# Changes to an antibody Fv against an archease domain-containing protein

The target was a bacterial archease domain-containing protein.

Target sequence: MKKYEFLEHPSELKIRSFGKDLSEVFVNSALAMMEFLFDKVPKNKIQYERIEVEANNLESLLVDWLADILYLSNSKKRIYLDFKVLEFSDHKIVADVGSQKALAKDDIKAVTYHELSINKQNDLWQATVVYDI

Starting Fv, numbered sequentially along each chain: VH: QVQLQQSGPRLVRPSQTLSLTCAISGDSVSEKRVTWSWIRQSPSRGLEWLGRTRYFSEWSDDYAVSVKSRITVNPDTSRNQFTLQLNSVTPEDTALYYCARLDRRRGKRQGYFAYWGQGTLVTVSS VL: QSALTQPASVSGSPGQSITISCTGTSSDIGAYDLVSWYQQHPDKAPKVLLYEVSKRPSGVSSRFSGSKSGNTASLTISGLQAEDQADYHCSSVTKNNKRVFGGGTKLTVL

The two are predicted to dock like this:
């Protein structure tokens, strides 16, 4: 099953992610960001940390989740690839995440609400997110 | 040093399929920060972008509207090359065909065609 | 036929400056700062001179400069030299993410 796809856009980054449930969509959306930002999975020491995000609705939760991971990736110079979701609801996600030191090969300025959608089609959840680059 | 080497027939009959190959050296066809394109040139139309393929987690294709019903651009990772197939050709498809690599700029969705093949003049006639 | 309009030819004398125009629409040149210029000598593949309207790749002479106003982009060649005699092509990207080219301009150095 496809986890995500990079949609055509002349100037910004547009990604659609898929999952059998919403927690998978959140994880696959984060993995897509990492795929865009980095070329190779390094062979460095894996560091684990817990991430907790709360928001007023599902859309804000997705944006804040992705923004937190983007912030951590940029500030700590790490690629985040190992996600274990511990709690998930429309208002909260808690995950243990594993990361490795890596040098980004690209840039994302922000996660945006532009054309943001989260919906279920044919028993498969999907989310579309536009990033400012 | 990246180089693109073209091969293929120089004469094709109307209604047949035009097939060209672009062999890549100095990098992989699976390089994810580039696109692999076919561009043709004729006196009446100048340069004309036909389509591209790229690898970014999976292979993705896009084609010019004018040829979309007839064109396929295929990667071949085992031979490190990519191909053009243009079906049902007419004399209007007579042109100098180039393969080219577009290098995407950091922090951008776009770039410019940095590397070009040597060109293949294809004549479509009876 | 081409999506972008260039003059068919221009000419100049060594040492002069010349400008080649490239006119599109609000859906391409007018929408984005994504104009590129390519130089093409006879029997050679095109070579990039400018990208993103006015930026030069490493190794391209500062005699080549670019600008854009509204739906029209311009390439200016200062200090014209005999080796500048070539065809010049502009390129842009549409709102539908398609790449488009101008018809080309033949520059003659007299």
């Amino acid at each position: 099953m496809k986890k995500y796809e990079f949609l055509e856009h002349p100037s910004e980054l547009k990604i659609r992610s898929f999952g059998k449930d919403l927690s998978e969509v959140f994880v696959n959306s984060a993995l897509a960001m990492m795929e865009f930002l980095f070329d190779k999975v390094p062979k460095n020491k894996i560091q684990y940390e817990r991430i907790e995000v709360e928001a007023n609705n599902l859309e804000s939760l997705l944006v804040d989740w992705l923004a937190d991971i983007l912030y951590l990736s940029n500030s700590k110079k790490r690629i985040y690839l190992d996600f274990k979701v511990l709690e998930f609801s429309d208002h909260k996600i808690v995950a243990d995440v594993g990361s490795q030191k890596a040098l980004a090969k690209d840039d994302i300025k922000a996660v945006t609400y532009h054309e943001l959608s989260i919906n279920k089609q044919n028993d498969l959840w999907q989310a579309t997110v536009v990033y400012d680059i | 040093q990246v180089q693109l080497q073209q091969s293929g027939p120089r004469l094709v009959r109307p209604s047949q399929t035009l097939s060209l190959t672009c062999a890549i050296s100095g990098d992989s066809v699976s390089e994810k920060r580039v696109t692999w394109s076919w561009i043709r040139q004729s006196p009446s139309r100048g340069l004309e972008w036909l389509g591209r393929t790229r690898y970014f987690s999976e292979w993705s294709d896009d084609y010019a509207v004018s040829v979309k019903s007839r064109i396929t651009v295929n990667p071949d990772t085992s031979r490190n090359q990519f191909t053009l197939q243009l079906n049902s050709v007419t004399p209007e498809d007579t042109a100098l065909y180039y393969c080219a690599r577009l290098d995407r700029r950091r922090g951008k969705r776009q770039g410019y065609f940095a590397y070009w093949g040597q060109g293949t003049l294809v004549t479509v006639s009876s | 036929q081409s999506a972008l309009t260039q003059p068919a030819s221009v000419s100049g004398s060594p040492g002069q400056s010349i400008t080649i125009s490239c006119t599109g629409t609000s859906s391409d040149i007018g929408a984005y700062d994504l104009v590129s210029w390519y130089q093409q000598h006879p029997d050679k593949a095109p070579k990039v001179l400018l990208y993103e309207v006015s930026k030069r790749p490493s190794g391209v002479s500062s005699r080549f400069s670019g600008s854009k106003s509204g739906n029209t982009a311009s390439l200016t060649i200062s200090g014209l030299q005999a080796e500048d005699q070539a065809d010049y092509h502009c390129s842009s990207v549409t709102k539908n993410n398609k790449r488009v080219f101008g018809g080309g301009t033949k520059l003659t150095v007299l």

Every structure described here, and every gain or loss in affinity, was estimated by computation rather than measured.

## Heavy R106→I

In CDR-H3, heavy R106 formed a salt bridge with target D107, hydrogen-bonded to the backbone of target A104 and lay against target K105, D106 and D107. Replacing it with isoleucine was predicted to be strongly deleterious.

The mutant could not be placed reliably on the target. A short hydrocarbon side chain probably could not replace arginine's charge and hydrogen bonding beside this acidic loop. The starting Fv remained the parent.

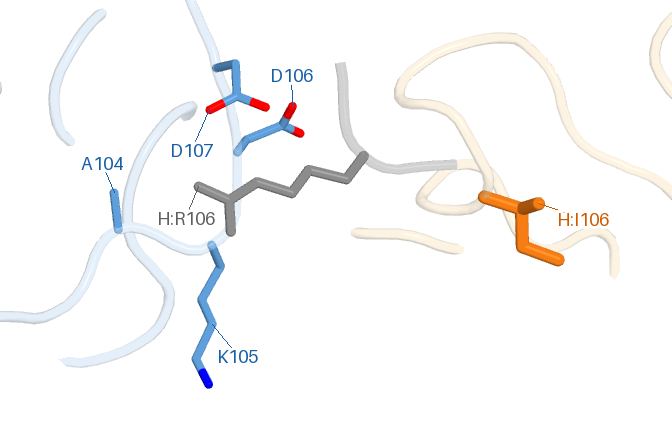
Heavy R106→I overlaid on the parent's pose, with the old side chain gray, the new one orange and target A104, K105, D106 and D107 blue. These views use one predicted model apiece and draw its polar contacts as dashes; the text goes by what most predictions agree on, which may be fewer bonds.

## Heavy R54→Y

Heavy R54, in CDR-H2, made a salt bridge with target E8. With tyrosine there, predicted affinity was higher, and this mutant became the parent.

The tyrosine held E8 through a hydrogen bond. Heavy S57 shifted its packing from target E35 to F6, and heavy R109 gained contact with target P10. Because heavy R52 also paired with E8, a second positive charge may have been dispensable.

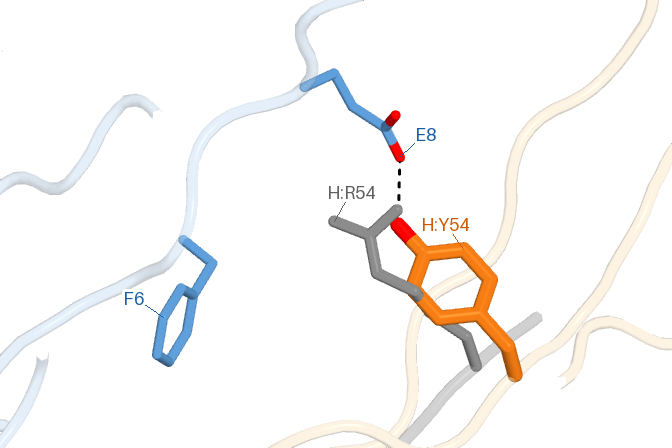
Heavy R54→Y beside target F6 and E8.

## Heavy Y54→R, F56→M and S57→Y

This mutant restored arginine at heavy 54 and put methionine at 56 and tyrosine at 57. In the parent, heavy Y54 hydrogen-bonded to target E8, heavy F56 rested against target F6 and F36, and heavy S57 touched target F6 and made a backbone hydrogen bond to target E35. The combination gave a predicted gain and was carried forward.

Heavy R54 regained its salt bridge, and M56 touched the same two phenylalanines. Heavy Y57 spread across target Y4, F6 and E35 and hydrogen-bonded to the backbone of target K3. That broader contact plausibly helped, although this mutant alone could not separate the three changes.

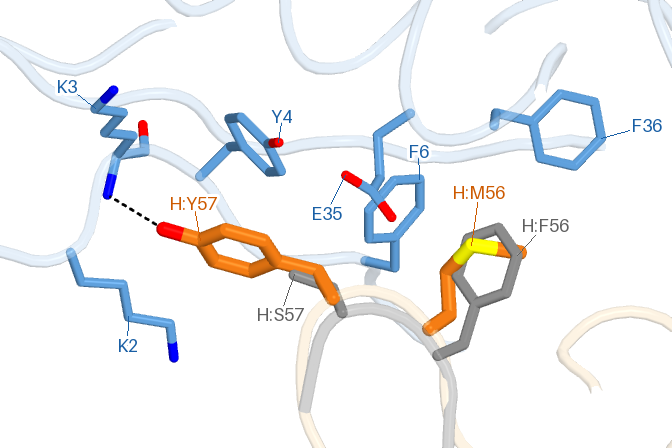
Heavy S57→Y and F56→M with target K2, K3, Y4, F6, E35 and F36.

## Heavy Y57→T

Threonine replaced heavy Y57, which contacted target K3, Y4, F6 and E35. The change was expected to reduce affinity and was not kept.

Threonine still touched F6 and E35 but lost Y4 and the hydrogen bond to K3. It carries a hydroxyl, as tyrosine does, but was probably too short to span the patch.

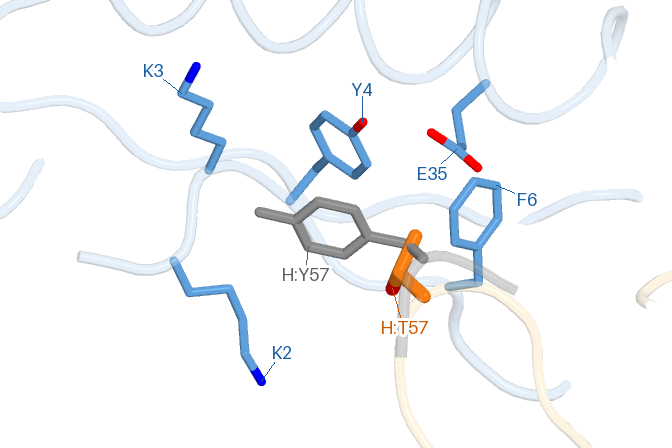
Heavy Y57→T with target K2, K3, Y4, F6 and E35.

## Heavy K32→F, R33→Y and R52→Y

Three basic residues became aromatic. In CDR-H1, heavy K32 paired with target E35 and heavy R33 with target D39 and D106, and both hydrogen-bonded to the target backbone. In CDR-H2, heavy R52 paired with target E8. The predicted loss was large, and the parent stood.

No dependable model of the complex emerged. Removing the partners of several carboxylates at once was a likely cause, but no single change could be blamed.

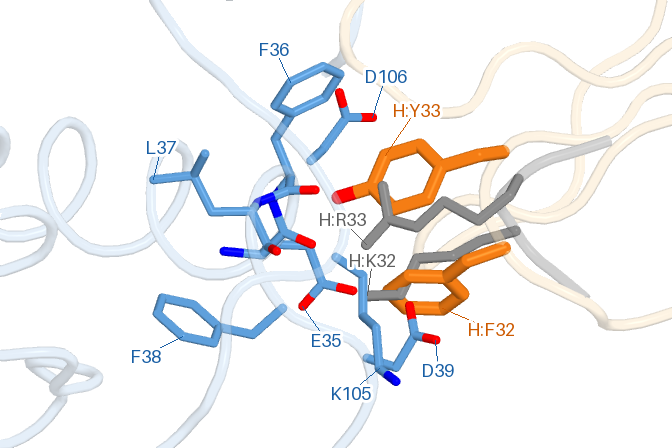
Heavy R33→Y and K32→F overlaid on the parent's pose, near target E35, F36, F38, D39 and D106.

## Heavy Y57→Q

Heavy Y57, with its hydrogen bond to target K3 and its packing against target Y4, F6 and E35, was changed to glutamine. Predicted affinity was much lower, so tyrosine stayed.

Only the Y4 contact survived. A flexible, polar amide seemed a poor substitute for a flat ring on this partly aromatic surface. Losing F6 and E35, which threonine had retained, may explain the heavier cost.

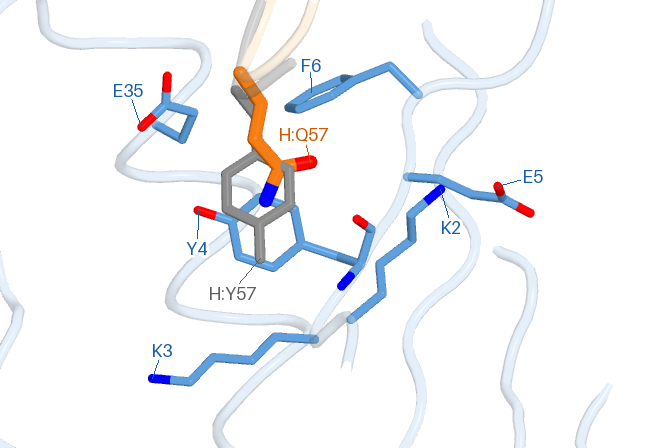
Heavy Y57→Q with target K3, Y4, E5, F6 and E35.

## Heavy R33→E

Besides its salt bridges to target D39 and D106, heavy R33 touched target K105 and hydrogen-bonded to the backbone of target F36 and F38. Reversing its charge with glutamate was expected to reduce affinity sharply, and the parent was retained.

The mutant's binding position was uncertain. Glutamate would probably be repelled by both aspartates, and its side chain could not donate hydrogen bonds to backbone carbonyls.

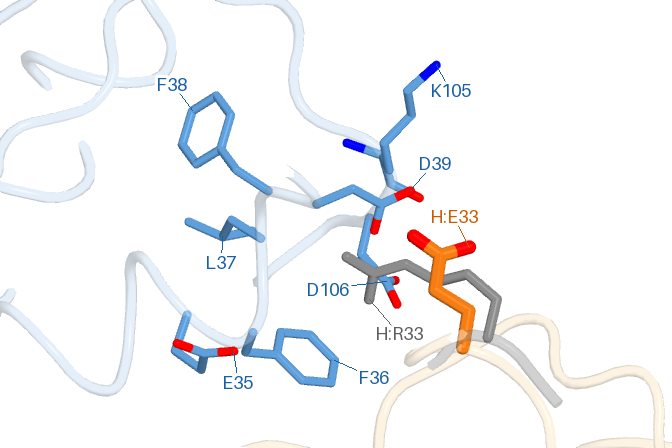
Heavy R33→E overlaid on the parent's pose, near target F36, F38, D39, K105 and D106.

## Heavy G107→P

Heavy G107, in CDR-H3, used its backbone to hydrogen-bond to target D106. Proline here brought a large predicted loss and was dropped.

The proline made no lasting contact with the target. Heavy R104 also lost target F36 and D106, and heavy R106 lost its hydrogen bond to target A104. Proline lacks an amide hydrogen and restricts backbone angles, so it probably distorted the surrounding loop.

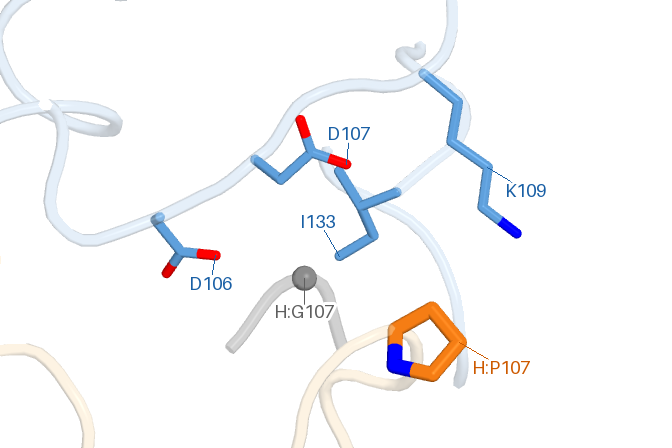
Heavy G107→P with target D106, D107, K109 and I133.

## Heavy R105→E

Heavy R105, also in CDR-H3, had no persistent contact with the target. Changing it to glutamate was predicted to be beneficial, and the mutant became the parent.

The glutamate made no stable contact either, but its neighbours rearranged. Heavy R109 gained salt bridges to target E12 and D132, while approaching the like-charged target K109 and losing its hydrogen bond to the E12 backbone. Heavy R104 left target F36, and heavy G107 lost its bond to target D106. The benefit was presumably indirect, perhaps because a negative charge altered how this arginine-rich loop settled.

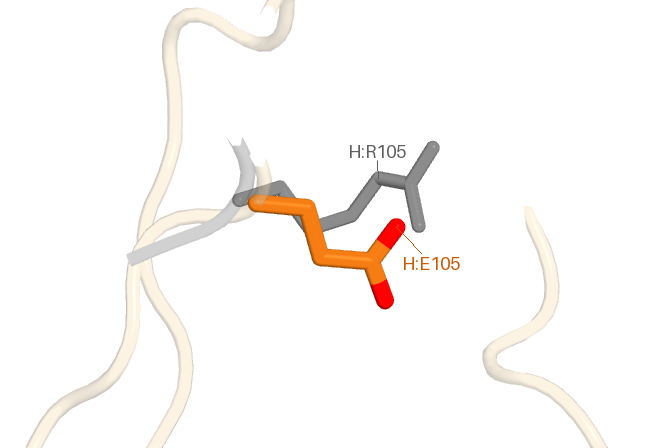
Heavy R105→E, with no target residue near enough to be drawn.

## Heavy Y57→S

Heavy Y57, still contacting target K3, Y4, F6 and E35, was returned to the starting serine. Predicted affinity was lower, leaving the parent in place.

Serine only grazed Y4, F6 and E35 and made no bond to K3. Light N97 also lost contact with target P10. This reversion isolated position 57 and supported the inference that tyrosine had contributed to the earlier CDR-H2 triple mutant's predicted gain.

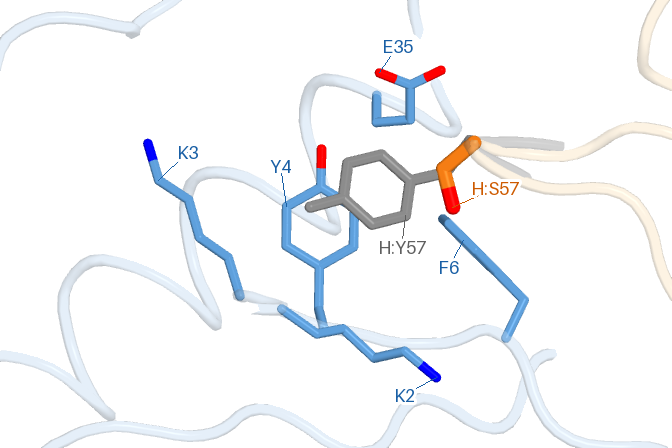
Heavy Y57→S with target K2, K3, Y4, F6 and E35.

## Heavy R33→K and E58→Q, light N96→A

Lysine replaced heavy R33, which bridged target D39 and D106. Glutamine replaced heavy E58, which paired with target K2 but lay near the like-charged target E5. Alanine replaced light N96, a CDR-L3 residue without a regular target partner. Together the changes were predicted to be deleterious, and none was kept.

Heavy K33 held target D106 and the F36 backbone and lay against F36, but lost D39 and the F38 backbone. Heavy Q58 only brushed target K2, Y4 and E5, while heavy M56 gained contact with target E35. Either missing salt bridge could have mattered.

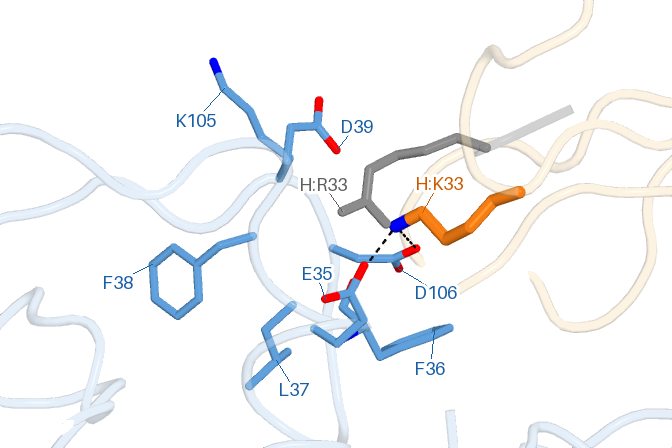
Heavy R33→K with target F36, F38, D39, K105 and D106.

## Heavy R33→I and M56→W, light L34→V

Heavy R33, the partner of target D39 and D106, became isoleucine. Heavy M56, resting on target F6, became tryptophan, and light L34, in CDR-L1 against target P10 and S11, became valine. Predicted affinity was far lower, and the parent was unchanged.

The complex could not be modelled with confidence. The loss of heavy R33 was a plausible cause, since every mutant lacking it fared worse, but the other two changes were never tested alone.

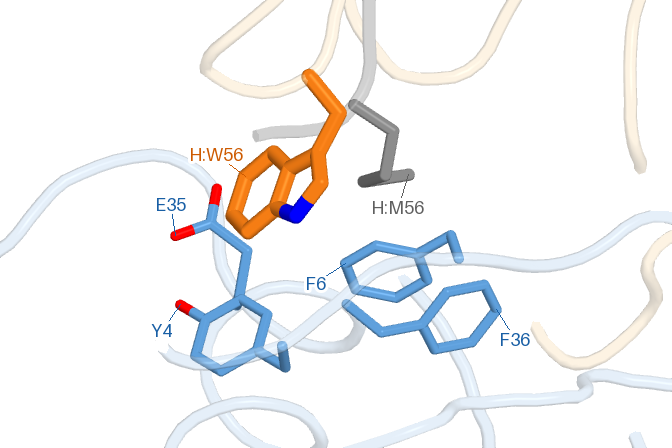
Heavy M56→W overlaid on the parent's pose, near target Y4, F6, E35 and F36.

## Heavy R109→V

Heavy R109, in CDR-H3, lay against target S11 and E12 and formed salt bridges with target E12 and D132. Valine was expected to reduce affinity and was not adopted.

Valine touched target S11, E12 and I133. Heavy G107 and Q110 gained hydrogen bonds to the target, while heavy R33, heavy Y57 and light L34 each lost a contact. The new interactions apparently did not make up for these losses and the missing salt bridges.

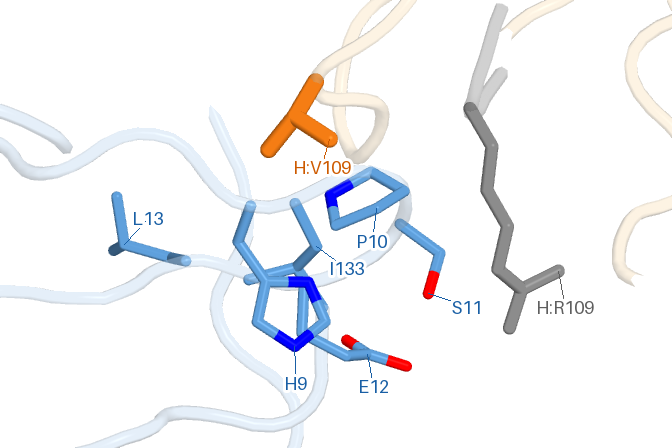
Heavy R109→V, with the parent overlaid on the mutant's pose, near target P10, S11, E12 and I133.

## Heavy R109→G

Glycine removed the whole side chain of heavy R109, which contacted target S11, E12 and D132. The result was a large predicted loss, and arginine stayed.

No trustworthy pose was obtained. Valine had at least preserved packing, whereas glycine offered neither bulk nor charge and may also have loosened the loop.

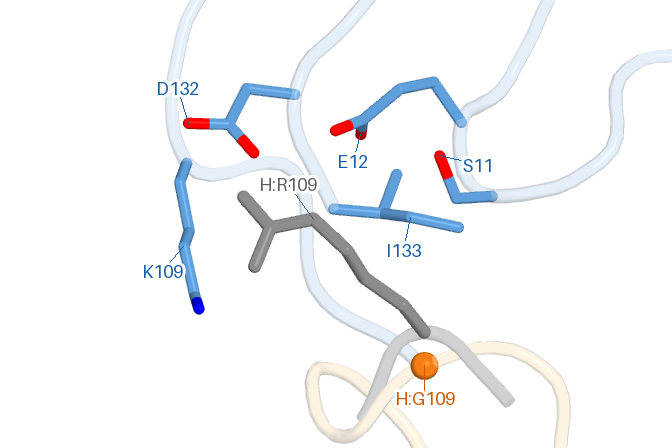
Heavy R109→G overlaid on the parent's pose, near target S11, E12, K109, D132 and I133.

## The final design and what the predictions favored

The best design carried heavy F56→M, S57→Y and R105→E, and its predicted affinity was much higher than that of the starting Fv.

Final sequence: VH: QVQLQQSGPRLVRPSQTLSLTCAISGDSVSEKRVTWSWIRQSPSRGLEWLGRTRYMYEWSDDYAVSVKSRITVNPDTSRNQFTLQLNSVTPEDTALYYCARLDRERGKRQGYFAYWGQGTLVTVSS VL: QSALTQPASVSGSPGQSITISCTGTSSDIGAYDLVSWYQQHPDKAPKVLLYEVSKRPSGVSSRFSGSKSGNTASLTISGLQAEDQADYHCSSVTKNNKRVFGGGTKLTVL

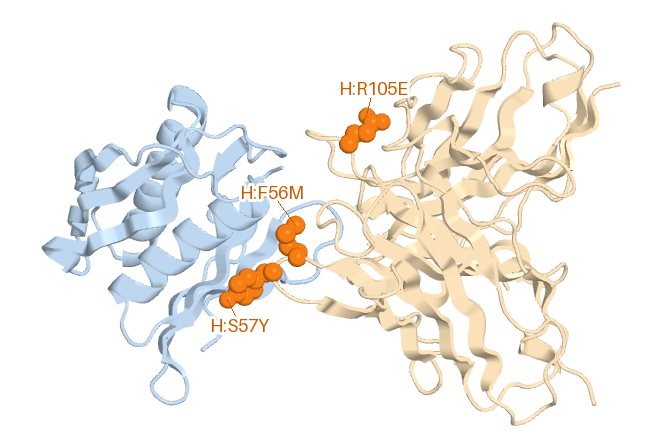
The final complex, with the target pale blue, the binder pale orange and the side chains that differ from the start as orange spheres.

The predictions favored long, basic side chains facing the target's acidic loops: heavy R33 at target D39 and D106, heavy R106 at target D107, and heavy R109 at target E12 and D132. They also favored tyrosine at heavy 57, which covered target Y4, F6 and E35 and reached the K3 backbone. Beside it, either methionine or phenylalanine at heavy 56 could lie against target F6.

Positive charge was not preferred everywhere. Glutamate did better at heavy 105, which had no target partner, and tyrosine did better as a single change at heavy 54, opposite target E8. The predictions argued against removing or reversing the charge at heavy 33, 106 or 109, placing a smaller polar residue at heavy 57, or putting proline at heavy 107.